A binder for this site on a bacterial DUF1934 domain-containing protein faces a problem of mixed chemistry. The strands present methionines and aromatic rings that invite close nonpolar contact, while the surrounding loops mingle greasy patches with charged groups that need partners if they are shielded from water. The binder here is a nanobody, numbered sequentially along its chain, as is the target. All structures and binding effects described come from computation, and none has been measured.

The target sequence, possibly one domain of a larger protein: MRRKKVLLSVTGIAQDINRQEEADEMRLVTTGELSGDTEQGPWHLRYTETQPDSATTDRITFTMDKGTVTMMREGEVSTSMIFSQGSRYEGSYETPWGALEMGVFPTQVRYRVDDEKGEVVLKYQLDIQGHYSSMREMRIRFARSRRS

The starting nanobody: QVQLQESGGGLVQAGGSLRLSCAASGSTLSKSIPGWYRQAPGKEREFVAGITIFDGKFYADSVKGRFTISRDNAKNTVYLQMNSLKPEDTAVYYCAVHPIYNFGFMLIYSNDNAYWGQGTQVTVSS

Backbone model:
């Protein structure tokens, strides 16, 4: 399995449905690693996120395989989400005092990946225990890092 | 810089009620997980109640049914309504928040980054 260093940008938009708030935007530019077995996948994109007020880092892995995107977060709080268009993912949102039920409803799951670059686009609704809903869009663009 | 100021404590007879308030500045409570904790003399600090940005509410078993947590995002304030107070509820009550970060595809909090108020005394007499 060949591993390639990439420069990546993650952009996200979250709009709370029930709170009439402005959309939250998130942007991260960092380096990561792309790996894959064949031109059809599975592809793995790995990078780290450092929380703003902490030395804690989390490792993020996106796996792109057969039209499905899986996100795994490994850190102080570990979690995963599965994005398969037309399928609800049921998971858990951890809090300091217990877990809440979480639902993910993808409306768009798209990716393309080749040896030089790639893009992942996820659009989905996030529900927490039937009381909170947001519409979310995440775009991940990555390209092979230049050498010397 | 996040600053938290509790108010509403005092002396009350058993069976009475108090409402605690925690006003935040330097941070937006709508992007935080605020909670109430208490510490009685000679005891460790213990969780009382918490509320998420999703209005999920959590209570310690010892206060469930008697205490209600709520918040007002417009006033950047979280409240604890304490009813049917008992002498065992006597403690310093602290407001604390865990910030939430929008990384990847989830809202994530950090246990290590809680911000604490200075506390307000609640004394319940027999």
């Amino acid at each position: 399995m060949r591993r390639k260093k990439v420069l990546l940008s993650v952009t996200g938009i979250a709009q709370d449905i029930n709170r009439q708030e402005e959309a939250d935007e998130m942007r991260l530019v960092t380096t990561g690693e792309l790996s894959g077995d064949t031109e059809q996948g599975p592809w793995h994109l790995r990078y780290t996120e450092t929380q703003p007020d902490s030395a804690t880092t989390d490792r993020i892995t996106f796996t792109m395989d057969k039209g499905t995107v899986t996100m795994m977060r490994e850190g102080e709080v570990s979690t995963s989400m599965i994005f398969s268009q037309g399928s609800r993912y049921e998971g858990s949102y951890e809090t300091p005092w217990g877990a809440l039920e979480m639902g993910v409803f993808p409306t768009q799951v798209r990716y393309r990946v080749d040896d030089e670059k790639g893009e992942v686009v996820l659009k989905y609704q996030l529900d927490i225990q039937g009381h909170y809903s947001s519409m979310r869009e995440m775009r991940i663009r990555f390209a092979r890092s230049r050498r010397s | 810089q996040v600053q938290l100021q509790e108010s509403g404590g005092g002396l009350v007879q058993a069976g009475g009620s108090l409402r605690l308030s925690c006003a935040a500045s330097g941070s937006t409570l709508s992007k935080s997980i605020p909670g109430w904790y208490r510490q009685a003399p000679g005891k460790e600090r213990e969780f009382v109640a918490g509320i998420t940005i999703f209005d999920g509410k959590f209570y310690a078993d010892s206060v469930k049914g008697r205490f209600t947590i709520s918040r007002d995002n417009a006033k950047n304030t979280v409240y604890l309504q304490m009813n049917s107070l008992k002498p065992e509820d006597t403690a310093v009550y602290y407001c604390a928040v865990h910030p939430i970060y929008n990384f990847g595809f989830m809202l994530i909090y950090s246990n290590d980054n809680a911000y604490w108020g200075q506390g307000t005394q609640v004394t319940v007499s027999s």

At the outset, the binder's CDR3 sets F105 in a hydrophobic pocket lined by target F62, M71, M81 and M138, with M106 alongside. The binder's I33, Y37, F47 and F58 gather around target W97, and its F54 meets target Y93, I128 and Y132. Each variant is built on the best design so far and compared with it.

The variant G50S/Y115F is expected to be a weaker binder. Beforehand, G50 in CDR2 only grazes target W97, and Y115 in CDR3 has no steady partner. The variant cannot be placed reliably, so its contacts offer no explanation. Serine may crowd a spot where glycine leaves room, but either replacement could be responsible.

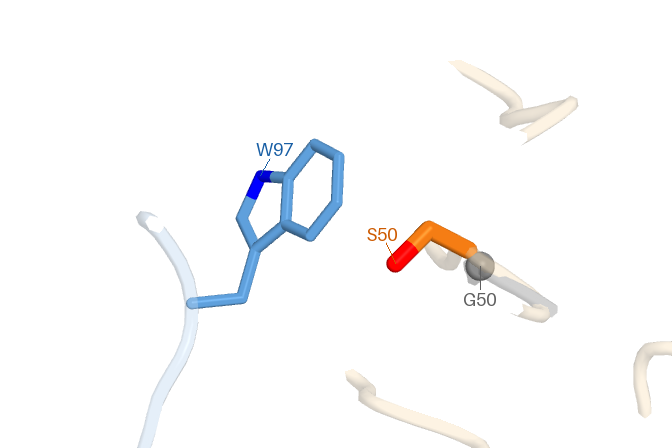
G50S beside target W97, with the old side chain in gray, the new one in orange and the target's residues in blue. In every panel, a dashed line is a polar contact in that particular model; some don't hold up in repeat predictions, and the text doesn't count them.

F58Y/F105I is predicted to destabilize the complex. F58 in CDR2 originally lies against target W97, G98 and L100, while F105 fills the pocket. No dependable binding geometry emerges for the variant. An added hydroxyl on a nonpolar patch or a branched side chain in the pocket might each fit poorly.

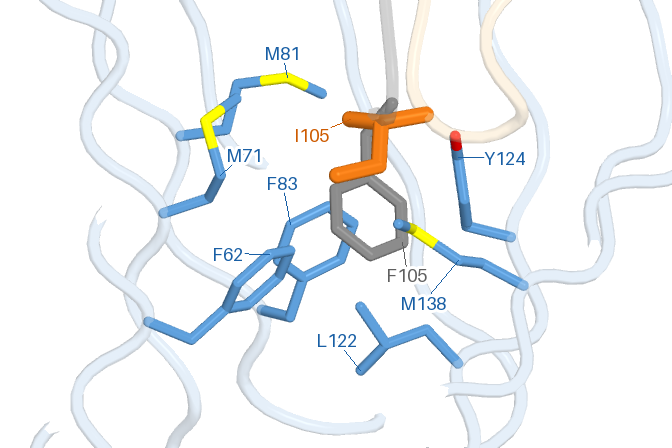
F105I among target F62, M71, M81, F83, L122, Y124 and M138.

With N102W/F105V, predicted binding is about unchanged. Position 102 in CDR3 trades a hydrogen bond to target R136 for contact with target A14 and M26. V105 no longer reaches target L122 or I140, but keeps much of the pocket lining and the backbone hydrogen bond to target Y124. The pocket evidently can accept a nonaromatic occupant, at least in this pairing. The starting design stays.

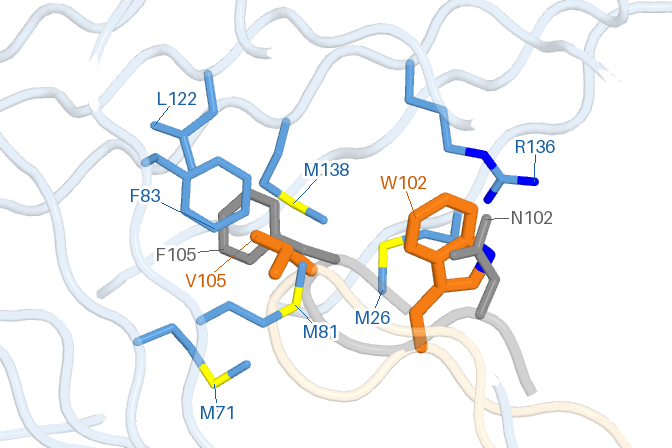
F105V and N102W with target M26, M71, M81, F83, L122, R136 and M138.

Y101H/F103Y likewise leaves the predicted stability much as it was. In CDR3, H101 keeps contact with target P52 but lacks the tyrosine's hydrogen bond to target D53. Y103 still rests against target E49 and Q51, without the earlier backbone bond to target R73. A new backbone bond from binder F105 to target R136 may offset these losses.

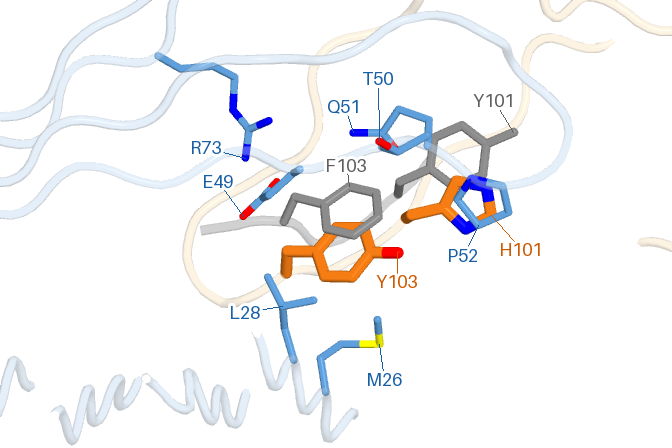
F103Y and Y101H near target M26, L28, E49, T50, Q51, P52 and R73.

For I53L/G104S, the expectation is a binder of similar strength. Position 53 in CDR2 gives up its backbone hydrogen bond to target R19, and the leucine merely brushes target Y132. In CDR3, serine turns glycine's marginal approach to target M138 into a firmer contact. Gains and losses appear to cancel, and neither replacement is kept.

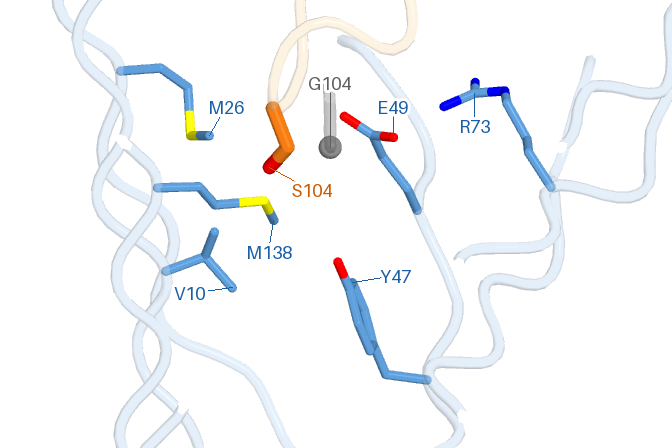
G104S with target V10, M26, Y47, E49, R73 and M138.

N102I/F103Y is expected to bind more weakly. Isoleucine cannot make the side-chain hydrogen bonds available to N102, which engages target R136, and the variant's position on the target is uncertain. Since Y103 is tolerated alongside H101, suspicion falls on I102. Loss of polarity alone is an incomplete explanation, because tryptophan is accepted there alongside V105.

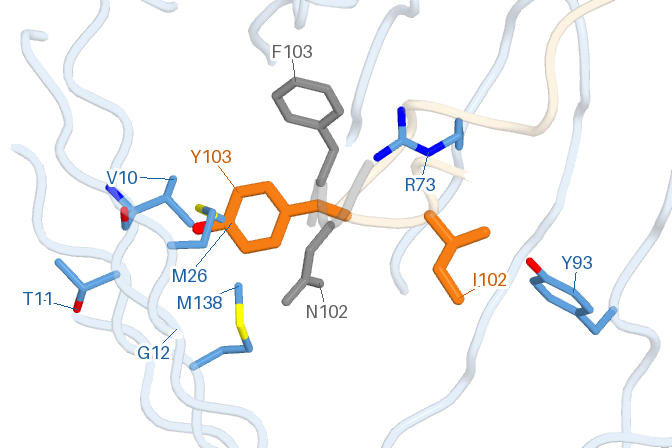
F103Y and N102I, overlaid on the earlier design's pose, with target V10, T11, G12, M26, R73, Y93 and M138.

G56I/N111L is predicted to stabilize the complex. G56 in CDR2 has no lasting contact, whereas isoleucine reaches target L100, Q129 and H131. N111 in CDR3 offers a backbone hydrogen bond to target E76, whereas leucine nestles against target E76, V77 and P96. Both replacements cover additional surface with nonpolar side chains, which plausibly explains the gain, though their shares cannot be separated. Both are carried forward.

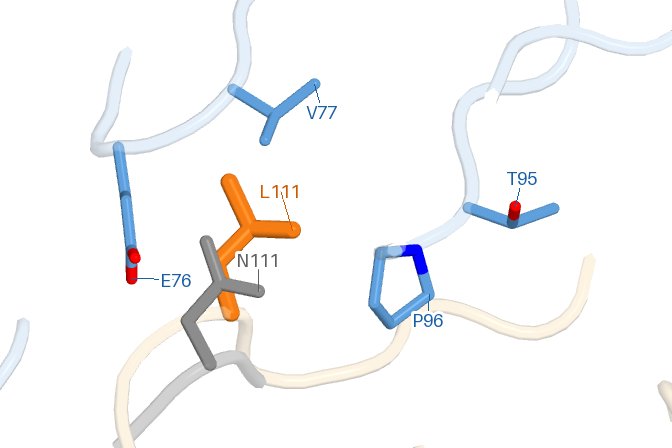
N111L beside target E76, V77, T95 and P96.

G50D/N102M is expected to be a much weaker binder, and its pose cannot be established. In the best design so far, N102 touches target M26 and G50 remains at the edge of target W97. Aspartate could bring both bulk and an unpaired charge to that tryptophan. This would fit the earlier result with serine, but neither variant changes position 50 alone.

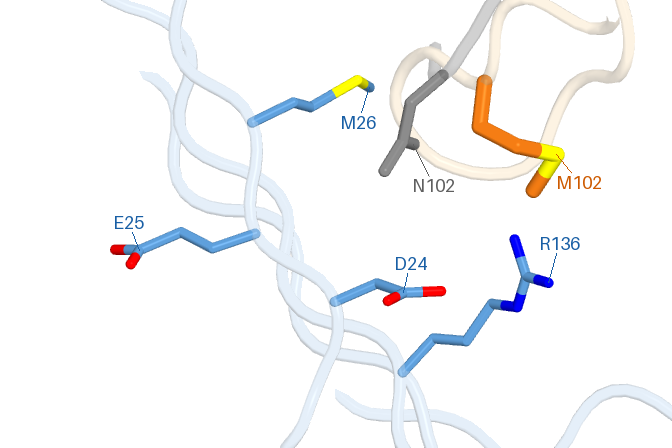
N102M near target D24, E25, M26 and R136.

The pair I33A/F105M yields what is expected to be a stronger binder. Alanine in CDR1 preserves the contact with target W97, which binder T52 now also reaches. M105 is modelled away from the phenylalanine's pocket, against target G12, I13, A14 and M26, and retains a backbone bond to target R136. Less crowding at 33 or greater flexibility at 105 might help, but the contacts do not settle which. The pair joins the best design so far.

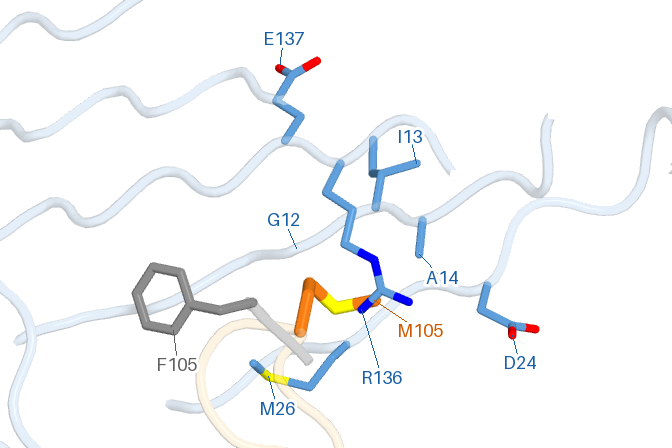
F105M with target G12, I13, A14, D24, M26, R136 and E137.

Adding F54Y/D112S is predicted to stabilize the complex further. Y54 in CDR2 keeps the ring's contacts with target Y93, I128 and Y132 and gains a backbone hydrogen bond to Y132. In CDR3, D112 sits close to the like charge of target E76. Serine removes that repulsion, keeps the backbone bond and adds a side-chain hydrogen bond to the glutamate. Binder M105 also returns toward target F62 and M71, while the salt bridge from binder K31 to target D24 disappears. Charge relief is an attractive explanation, although it is not tested alone. Both replacements are retained.

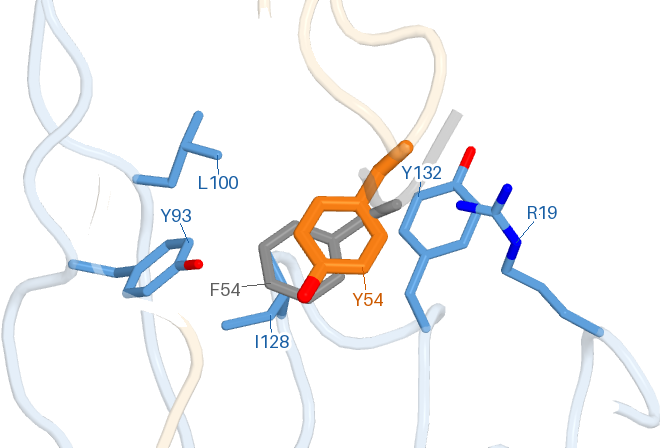
F54Y among target R19, Y93, L100, I128 and Y132.

G104P/Y109F makes no clear difference to predicted binding. Proline touches target V10, where glycine has only glancing contacts with its surroundings. F109 in CDR3 meets target Y93, T95 and P96 just as tyrosine does, suggesting that the hydroxyl contributes little. The best design so far is unchanged.

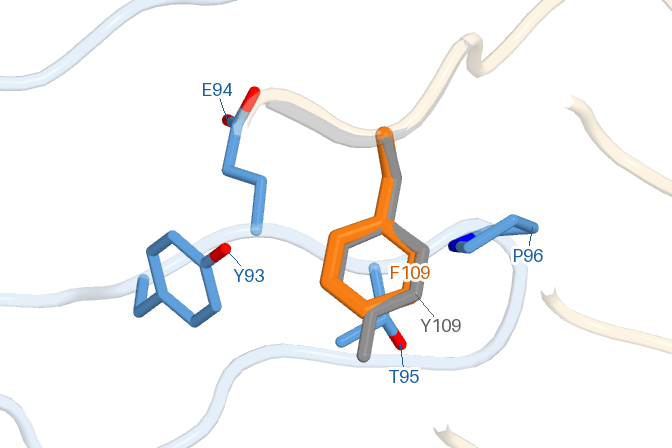
Y109F against target Y93, E94, T95 and P96.

F103T/L107I is also expected to bind about as well as its parent. The smaller threonine leaves target E49 and T50 for R73. I107 in CDR3 preserves the hydrogen bond to target Y93, as suits an interaction made by the backbone. Some neighboring contacts lapse without evident cost, and the variant is not adopted.

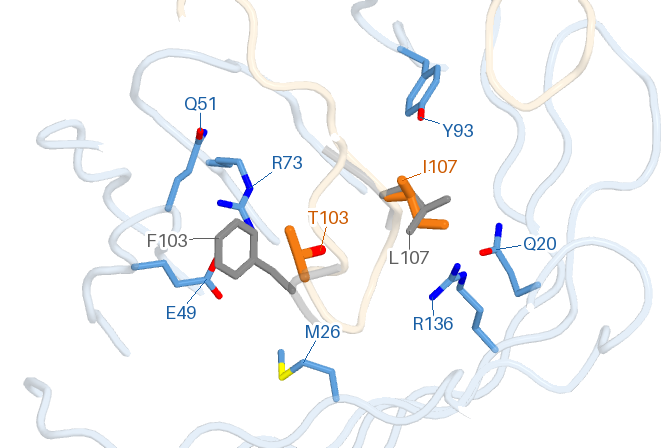
F103T and L107I with target Q20, M26, E49, Q51, R73, Y93 and R136.

N102A/Y109I is predicted to destabilize the complex severely. Alanine loses the hydrogen bond that N102 now makes to target D24, along with most of the contact with target M26. I109 still touches target T95 and P96 but falls short of Y93. Binder F103 shifts, and binder I53 loses its bond to target R19. Either replacement could be removing a support that positions CDR3.

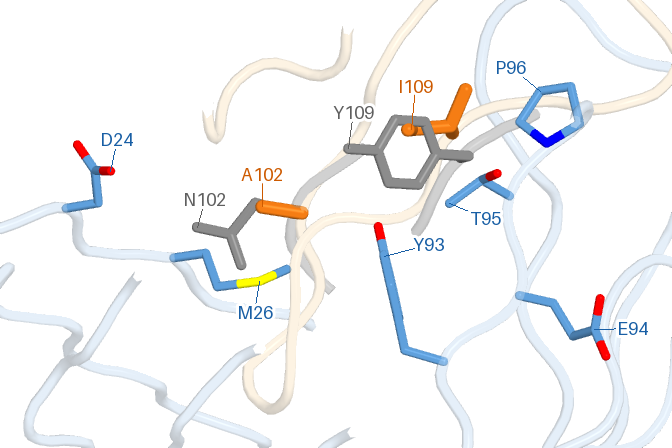
Y109I and N102A near target D24, M26, Y93, E94, T95 and P96.

For Y109F/S110R, the prediction is a far weaker binder. F109 keeps the tyrosine's contacts. S110 in CDR3 hydrogen-bonds to target Q51, and arginine retains that partner while adding a bond to target S54 and salt bridges to target D53 and E76. Because F109 is tolerated alongside P104, arginine is the likelier cause, despite its favorable-looking contacts. Binder Y101 loses its bond to target D53, so the long side chain may disturb an existing network, and its charge pairs may not repay the cost of shedding water.

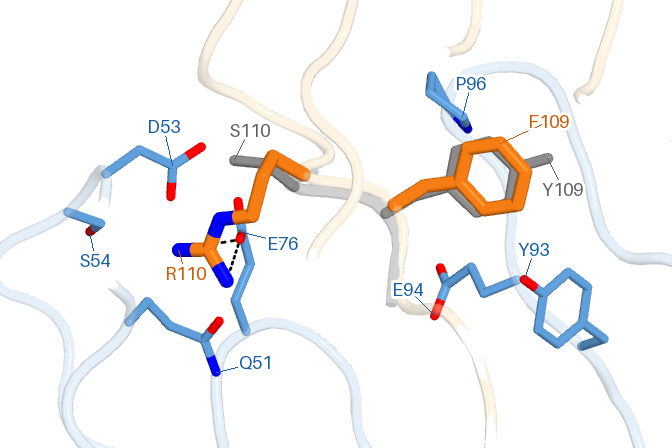
Y109F and S110R with target Q51, D53, S54, E76, Y93, E94 and P96.

Y54R/P99L is predicted to destabilize the complex greatly. Arginine forms a salt bridge with target D16 and still touches target Y132, but abandons target Y93 and I128 and the backbone bond to Y132. In CDR3, leucine presses against target D53, which proline scarcely reaches, and binder Y115 loses its hydrogen bond to that aspartate. Losing the aromatic fit, releasing proline's restraint on the loop, or both could account for the result.

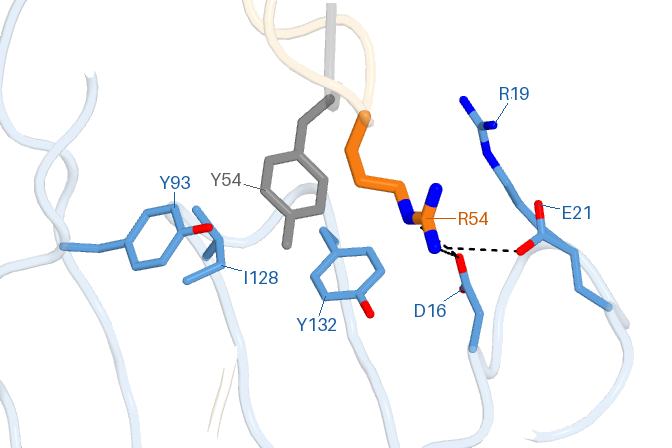
Y54R among target D16, R19, E21, Y93, I128 and Y132.

The best design overall carries I33A/F54Y/G56I/F105M/N111L/D112S. It is expected to be a far stronger binder than the starting nanobody, and its interface is modelled with confidence.

Its sequence: QVQLQESGGGLVQAGGSLRLSCAASGSTLSKSAPGWYRQAPGKEREFVAGITIYDIKFYADSVKGRFTISRDNAKNTVYLQMNSLKPEDTAVYYCAVHPIYNFGMMLIYSLSNAYWGQGTQVTVSS

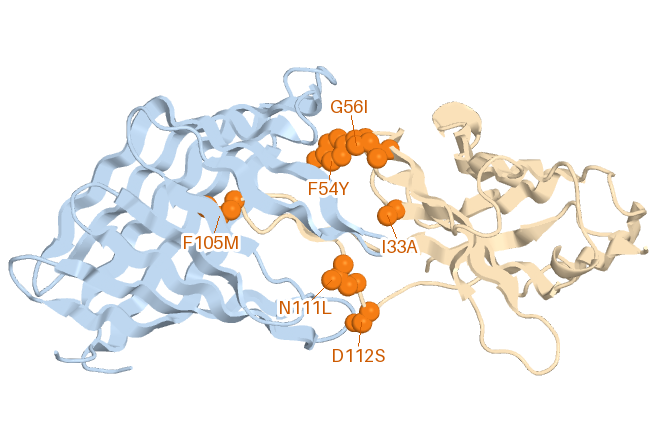
The whole final complex, with the target in pale blue, the binder in pale orange and the side chains that differ from the start as orange spheres.

The predictions favor a nonpolar core with small, well-matched polar partners around it. Binder position 105 suits a hydrophobic side chain, with methionine finally occupying the pocket of target F62, M71, M81, F83 and M138, flanked by binder M106. Target W97 is held by binder Y37, F47 and F58, with alanine sufficient at 33. Aromatic rings are favored at binder positions 54 and 109, both against target Y93, and aliphatic side chains at 56, by target L100, and at 111, by target V77 and P96. For the acidic rim, the models favor neutral hydrogen-bond donors: binder N102 for target D24, Y101 and Y115 for target D53, and S112 for target E76. Binder positions 103 and 104 appear more permissive.

The predictions argue against enlarging binder G50, trimming 102 and 109 together, leaving an acid next to target E76, or placing arginine at 54 or 110 for the sake of a salt bridge. Because every variant pairs two replacements, these preferences are firmer for the combinations than for any single residue.